Mutational analysis of a nanobody designed against an archaeal helix-turn-helix protein

The target was an HTH hxlR-type domain-containing protein from a Candidatus Bathyarchaeota archaeon, and the binder was a 112-residue nanobody. Every structure and binding outcome described here was computed, and none was measured.

Target sequence: MLTKKEKSRNIGIFGKSFVIEILEAVSEKPRRFVDLKEHCPNDKTRTDRLRSLKKNGLLKSIIIEVKGQSFIHYAITEKGEKALNLLQQLEAMTQT

Starting nanobody: EVQLVESGGGLVQAGGSLRLSCVASGITIRSHYMAWYRQPPGNERDWVATIYLRYTDYADSVKGRFTVSRDNAKNTLYLQMNSLEPEDTATYYCWDYDERIWGQGTLVTVSS

Predicted complex (target, then binder):
């Protein structure tokens, strides 16, 4: 049976490390997994963050050919842009 | 019933300008990764320009002469082509990476 966990508030992703950094990087342009290493160095953490952000509709995957070979790129969604703006506003509040 | 329809092609003198349109139906392209490609006669399709949200990128051969843009209210992608050269002669296609569909193309012929 479905649990109450599936209906719980899903705000915890926004408190996880590297979420803002990843969202900022992909808001500039679509990025491959390897291109995000400088923003989230640990591969397992990066995988987890990207999976969660995609599940919540903040990122999407698109396939782009580079020199005849296909690579998955991560791109920010409109929902992701709105979330990033809100996160940046919250971050600013903690400085005053 | 998802489709992309290009228009605006035609015959133009070298140095001239054209604006191509790609009207999308059955989908909303506001947040789609979109591109223009071109296929010169007897050759393969070459990438021309890409647009995604505020991100744009261009092939070196068209930088400074071509501009890609999107009108979300009309669900339409544009390619403004200035300072056209004979080597720009091709059938121009729009491509939606999210839906993985092509338009049918619009022919641009640039005469010297």
């Amino acid at each position: 049976m479905l649990t109450k966990k599936e209906k719980s508030r899903n705000i915890g992703i926004f408190g996880k490390s590297f979420v803002i950094e990843i969202l900022e990087a992909v808001s500039e342009k679509p990025r491959r997994f390897v291109d995000l290493k400088e923003h989230c160095p640990n591969d397992k953490t990066r995988t987890d963050r990207l999976r969660s952000l995609k599940k919540n509709g903040l990122l999407k995957s698109i396939i782009i050919e580079v020199k005849g070979q296909s690579f998955i790129h991560y791109a920010i969604t409109e929902k992701g842009e709105k979330a990033l703006n809100l996160l940046q506003q919250l971050e600013a509040m903690t400085q005053t | 019933e998802v489709q992309l329809v290009e228009s605006g092609g035609g015959l133009v003198q070298a140095g001239g300008s054209l604006r191509l349109s790609c009207v999308a139906s059955g989908i909303t392209i506001r947040s789609h990764y979109m591109a223009w490609y071109r296929q010169p006669p007897g050759n393969e399709r070459d990438w021309v320009a890409t647009i995604y949200l505020r991100y744009t990128d261009y092939a070196d051969s068209v930088k400074g002469r071509f501009t890609v843009s999107r009108d979300n209210a009309k669900n339409t992608l544009y390619l403004q082509m200035n300072s056209l050269e004979p080597e720009d002669t091709a059938t121009y296609y729009c491509w939606d990476y999210d839906e993985r569909i092509w338009g049918q193309g619009t022919l641009v012929t640039v005469s010297s």

Residues are numbered sequentially along each chain, without an antibody numbering scheme. In the starting model, all three complementarity-determining regions (CDRs) met the target. In CDR1, Arg30 and Ser31 engaged target Glu78, the backbone of Ser31 hydrogen-bonded to target Lys60, and Tyr33 lay against target Pro30, Ile62 and Ile64. In CDR2, Tyr52 and Leu53 met the target strand bearing Ile76, Arg54 paired with target Glu81, and Tyr55 rested on a target loop. In CDR3, Tyr97 touched target Ile64 and Asp98 paired with target Lys60.

Each candidate was made from the parent sequence, meaning the best design up to that point, and was compared with it.

Candidate 1. The mutation p.Tyr52Val replaced a CDR2 ring that lay against target Lys60, Ala75 and Ile76 and hydrogen-bonded to the backbone of Ile76. The prediction was that it would weaken binding, and the parent sequence was kept. The complex could not be modelled reliably. Valine is short and has no polar group, so it probably could neither reach the strand nor supply the hydrogen bond.

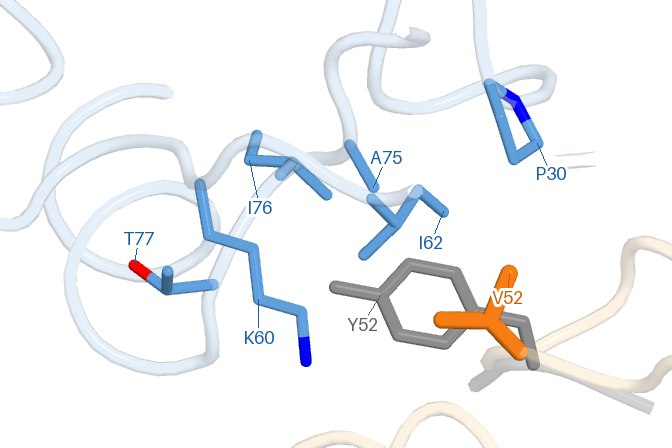
The p.Tyr52Val site with target Pro30, Lys60, Ile62, Ala75, Ile76 and Thr77; in all close-ups the old side chain is gray, the new one orange and the target's residues blue. These views use one predicted model apiece and draw its polar contacts as dashes; the text counts only contacts that most of the models share.

Candidate 2. In CDR1, p.Arg30Ser removed an arginine that leaned against target Glu78 and formed a salt bridge with it. Should the binder carry this mutation, its affinity was expected to hold about steady, so the parent sequence stayed. Serine only grazed the glutamate. The bridge apparently contributed little, as is common when water competes for both charges.

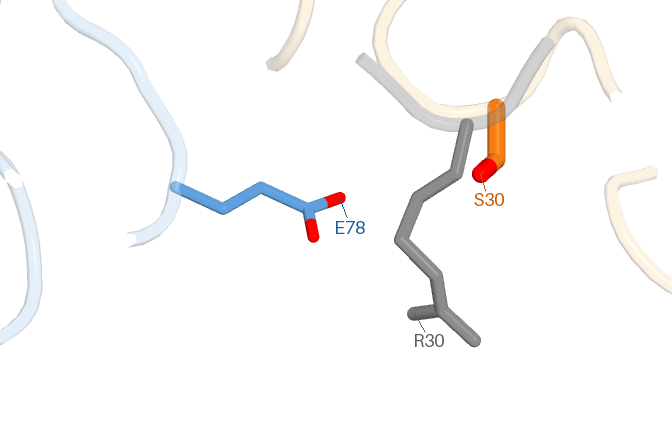
The p.Arg30Ser site with target Glu78.

Candidate 3. The mutation p.Arg54Gly removed the CDR2 side chain that formed a salt bridge with Glu81 on a target helix. When it was applied, predicted binding weakened, and it was not retained. No dependable binding geometry emerged. This bridge may have mattered more than that of Arg30, although glycine also loosens a loop, and the two effects could not be separated.

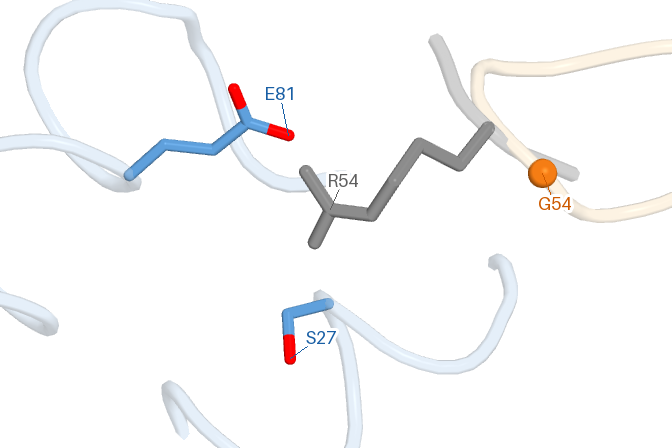
The p.Arg54Gly site with target Ser27 and Glu81.

Candidate 4. With p.Tyr52His, a smaller ring replaced the tyrosine that met target Lys60, Ala75 and Ile76. The forecast was stronger binding, and this candidate became the parent sequence. Histidine gave up the contact with Ala75 but still lay against Lys60 and Ile76 and kept the hydrogen bond to the Ile76 backbone. Taken with the valine result, this suggested that the site suited a ring able to hydrogen-bond, with the more compact one perhaps fitting more easily.

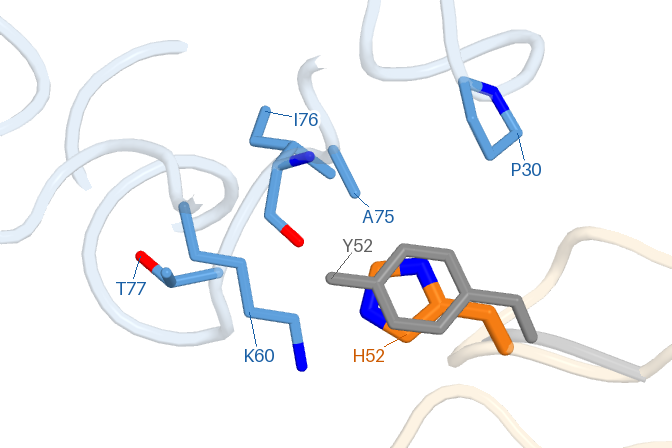
The p.Tyr52His site with target Pro30, Lys60, Ala75, Ile76 and Thr77.

Candidate 5. In CDR3, p.Asp98Thr replaced an aspartate that sat against target Lys60 in a salt bridge. With threonine in the binder, affinity was predicted to fall steeply, and the parent sequence was unchanged. The nanobody could not be placed with confidence. Threonine is polar but neutral, so the likely cause was the loss of the lysine's charged partner.

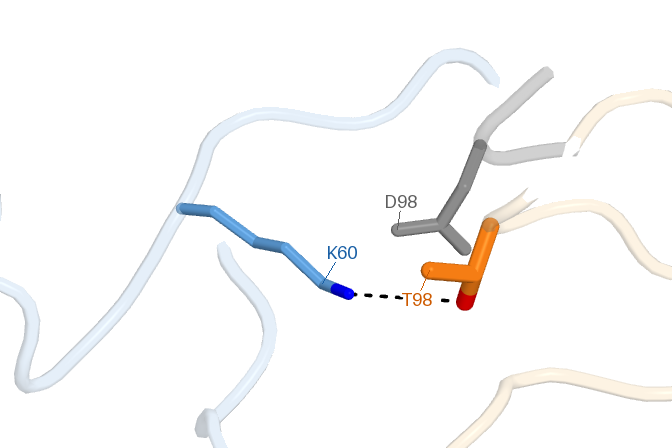
The p.Asp98Thr site with target Lys60.

Candidate 6. The combination p.Leu53Tyr + p.Tyr55Val + p.Arg100Phe altered CDR2 and CDR3. Leu53 had nestled against target Ile76, Glu78 and Glu81, Tyr55 had covered target Glu28, Lys29 and Pro30, and Arg100 had only brushed target Ile63. Once these mutations were applied, modelled binding became much weaker, and the set was discarded. There was no trustworthy complex to inspect. Crowding at position 53 and lost surface at position 55 were both plausible, but no single mutation could be blamed.

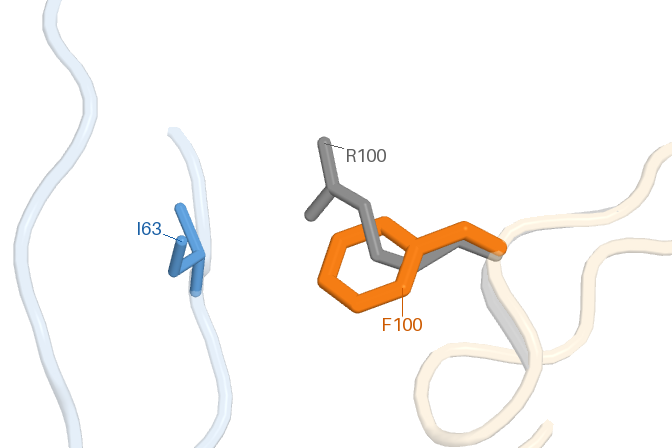
The p.Arg100Phe site with target Ile63, with the variant laid onto the parent's pose.

Candidate 7. The mutation p.Tyr55Phe took the hydroxyl from the CDR2 ring that covered target Glu28, Lys29 and Pro30. The expectation was that it would leave binding about unchanged, and the parent sequence was kept. Phenylalanine made the same contacts. The useful part therefore seemed to be the flat ring, which suits a proline and the hydrocarbon stem of a lysine.

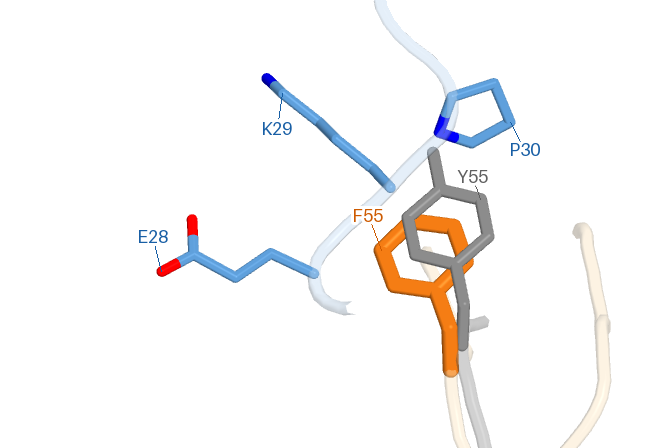
The p.Tyr55Phe site with target Glu28, Lys29 and Pro30.

Candidate 8. In p.Tyr33Leu + p.Asp98Asn + p.Arg100Lys, the residues replaced were the CDR1 tyrosine against target Pro30, Ile62 and Ile64, the aspartate paired with target Lys60, and the arginine skimming target Ile63. A binder carrying this set was predicted to lose much of its affinity, so it was not carried forward. Its position on the target was uncertain. Asparagine resembles aspartate but lacks the charge, which fitted the threonine result, though the other mutations may also have contributed.

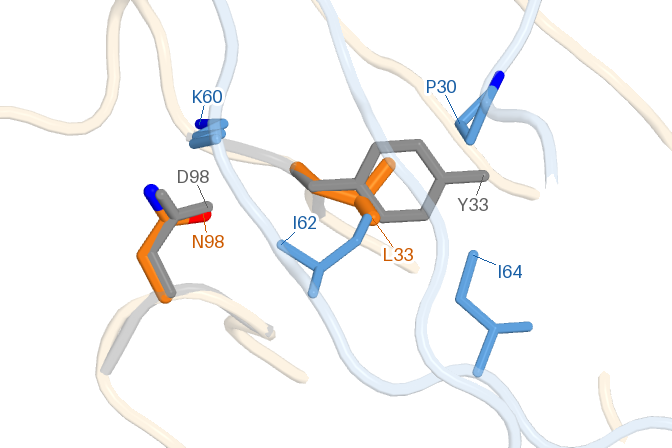
The p.Tyr33Leu and p.Asp98Asn sites with target Pro30, Lys60, Ile62 and Ile64, with the variant laid onto the parent's pose.

Candidate 9. The combination p.Arg30Ser + p.Ser31Asp + p.Tyr33Met remodelled CDR1. Arg30 had paired with target Glu78, Ser31 had touched that glutamate and bonded through its own backbone to target Lys60, and Tyr33 had spanned target Pro30, Ile62 and Ile64. When the set was applied, predicted binding strengthened greatly, and this became the parent sequence. Ser30 made no lasting contact. Asp31 kept the backbone bond to Lys60 and added a hydrogen bond to the backbone of Glu78, despite lying against that like-charged residue. Of the tyrosine's partners, Met33 retained only Pro30, and His52 no longer pressed against target Ile76, though it kept its hydrogen bond. With so much contact lost, the structure did not readily explain the gain. Since p.Arg30Ser alone had been about neutral, the benefit probably involved Asp31, Met33 or the combination.

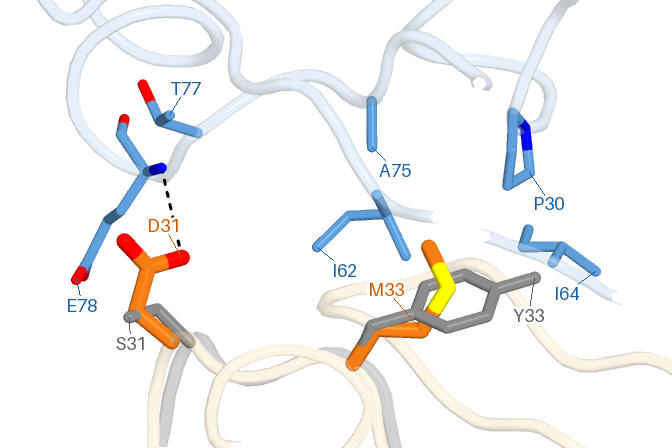
The p.Tyr33Met and p.Ser31Asp sites with target Pro30, Ile62, Ile64, Ala75, Thr77 and Glu78.

Candidate 10. The mutation p.Thr28Asp put a negative charge at a CDR1 position that had no regular contact with the target. The computed effect on binding was negligible, and the parent sequence stayed. Asp28 also remained clear of the target, which probably explained the tolerance. Elsewhere, Asp31 came against target Thr77 and Asp98 against target Lys60, without evident benefit.

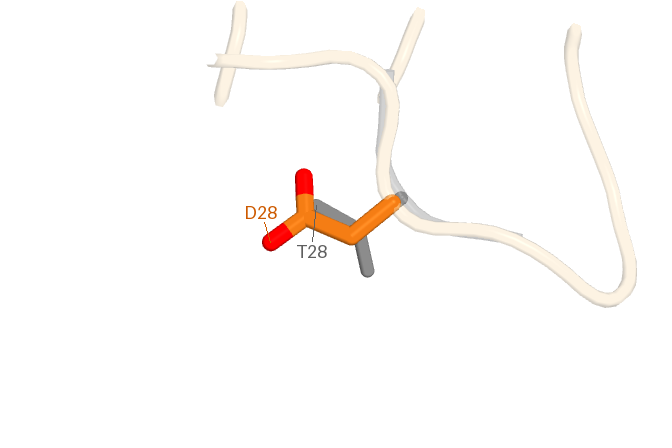
The p.Thr28Asp site, with no target residue close enough to be drawn.

Candidate 11. In CDR2, p.Leu53Thr replaced a leucine that now lay among target Ile76, Thr77, Glu78 and Glu81. Should the binder carry threonine here, its affinity was expected to drop sharply, so leucine was retained. The model offered no reliable arrangement. Shorter and more polar, threonine probably could not cover the nonpolar surface formed by the isoleucine and the glutamate stems.

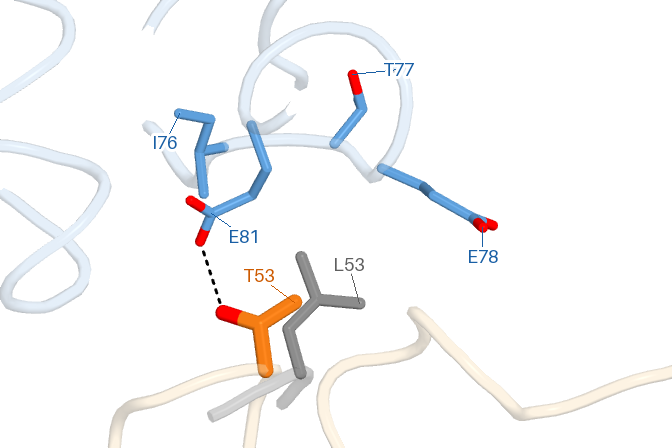
The p.Leu53Thr site with target Ile76, Thr77, Glu78 and Glu81.

Candidate 12. The mutation p.His32Trp enlarged a CDR1 residue that made only glancing contact with target Lys60. When it was introduced, predicted binding weakened greatly, and it was set aside. Tryptophan touched the lysine just as lightly, while Met33 gained contact with target Ile62 and Tyr97 lost it. These shifts hardly accounted for so large an effect, although the bulky ring may have disturbed the neighboring loops.

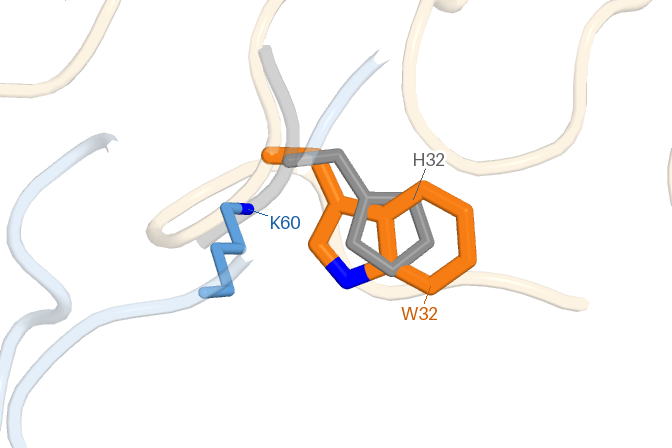
The p.His32Trp site with target Lys60.

Candidate 13. With p.Tyr55Leu, an aliphatic side chain replaced the CDR2 ring resting on target Lys29 and Pro30. The prediction was weaker binding, and the parent sequence was kept. Leucine lost those contacts and merely brushed target Ser27 and Glu28, although Asp98 settled against target Lys60. Because phenylalanine had been tolerated, this loop seemed to favor an aromatic face over hydrophobicity alone.

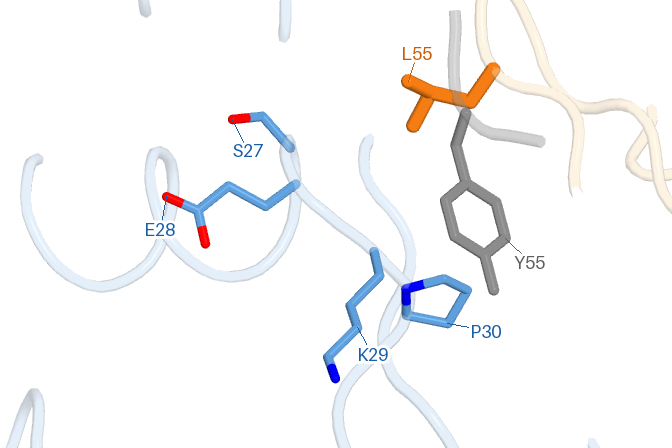
The p.Tyr55Leu site with target Ser27, Glu28, Lys29 and Pro30.

Candidate 14. The mutation p.Leu53Ala trimmed to a methyl group the CDR2 side chain lying among target Ile76, Thr77, Glu78 and Glu81. With alanine in the binder, computed affinity fell steeply, and leucine again stayed. Only a faint contact with Glu81 remained. Since a small nonpolar residue fared poorly, as threonine had, the site appeared to depend on leucine's size and shape.

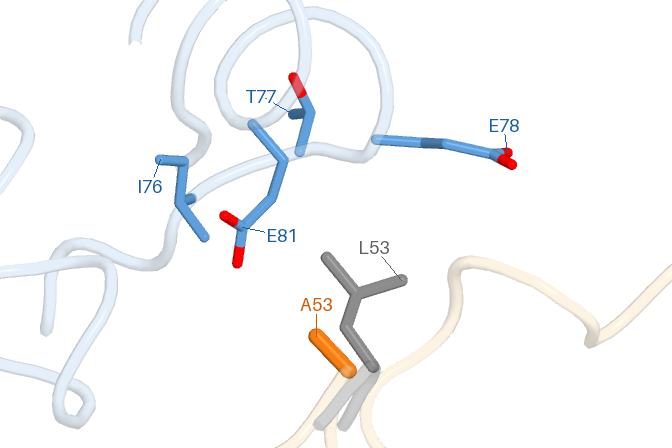
The p.Leu53Ala site with target Ile76, Thr77, Glu78 and Glu81.

Candidate 15. In CDR1, p.Ile29Val shortened a residue that had no persistent contact with the target. When it was applied, binding was expected to remain much the same, and the parent sequence was unchanged. Valine likewise stayed away from the target. Asp31 lost its hydrogen bond to the backbone of target Glu78, which suggested that this bond alone did not explain the gain in candidate 9.

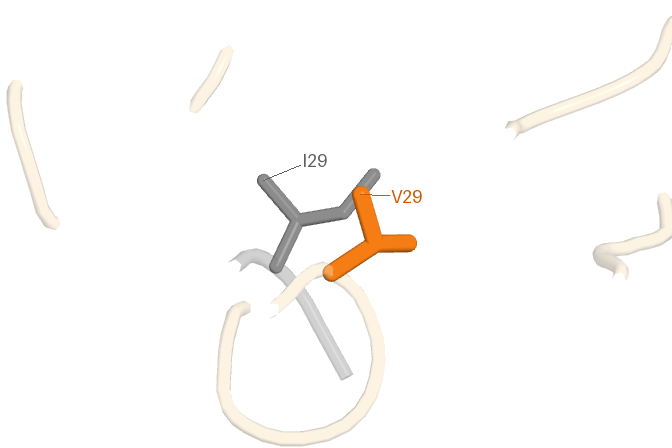
The p.Ile29Val site, with no target residue close enough to be drawn.

Candidate 16. The combination p.Tyr55Asp + p.Asp98Lys + p.Arg100Tyr replaced the ring on target Lys29 and Pro30, the acidic partner of target Lys60, and the arginine grazing target Ile63. The forecast was far weaker binding, and the set was not adopted. No convincing complex was obtained. Losing the ring and setting a positive charge opposite Lys60 were both likely liabilities, but their shares were unknown.

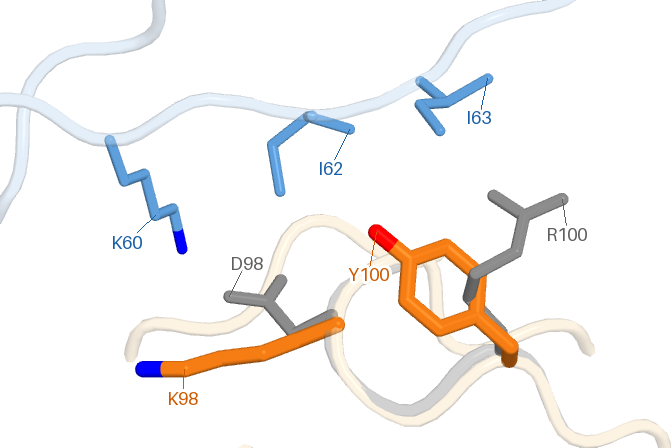
The p.Arg100Tyr and p.Asp98Lys sites with target Lys60, Ile62 and Ile63, with the variant laid onto the parent's pose.

The best design overall was candidate 9, which carried p.Arg30Ser + p.Ser31Asp + p.Tyr33Met + p.Tyr52His. It was predicted to bind far better than the starting nanobody, although confidence in its modelled interface was only moderate.

Final nanobody: EVQLVESGGGLVQAGGSLRLSCVASGITISDHMMAWYRQPPGNERDWVATIHLRYTDYADSVKGRFTVSRDNAKNTLYLQMNSLEPEDTATYYCWDYDERIWGQGTLVTVSS

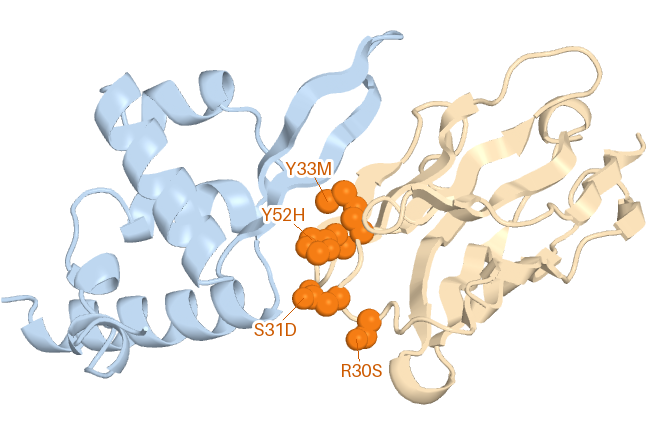
The whole final complex, with the target pale blue, the binder pale orange and the side chains that differ from the start shown as orange spheres.

For this target, the predictions favored an interface built on CDR2 and supported by charge pairing. In the binder, they favored histidine at position 52 to hydrogen-bond with the backbone of target Ile76, leucine at 53 to fill the surface from target Ile76 to Glu81, and an aromatic ring at 55 over target Lys29 and Pro30. They also favored Arg54 opposite target Glu81 and, strongly, the negative charge of Asp98 opposite target Lys60. In CDR1, Ser30, Asp31 and Met33 were favored as a group. Tyr97 lay against target Ile62 and Ile64 but was never varied, while positions 28 to 30 tolerated the single changes tried.

The changes that the predictions argued against were valine at 52, small side chains at 53, glycine at 54, loss of the ring at 55, loss of the acid at 98, and tryptophan at 32.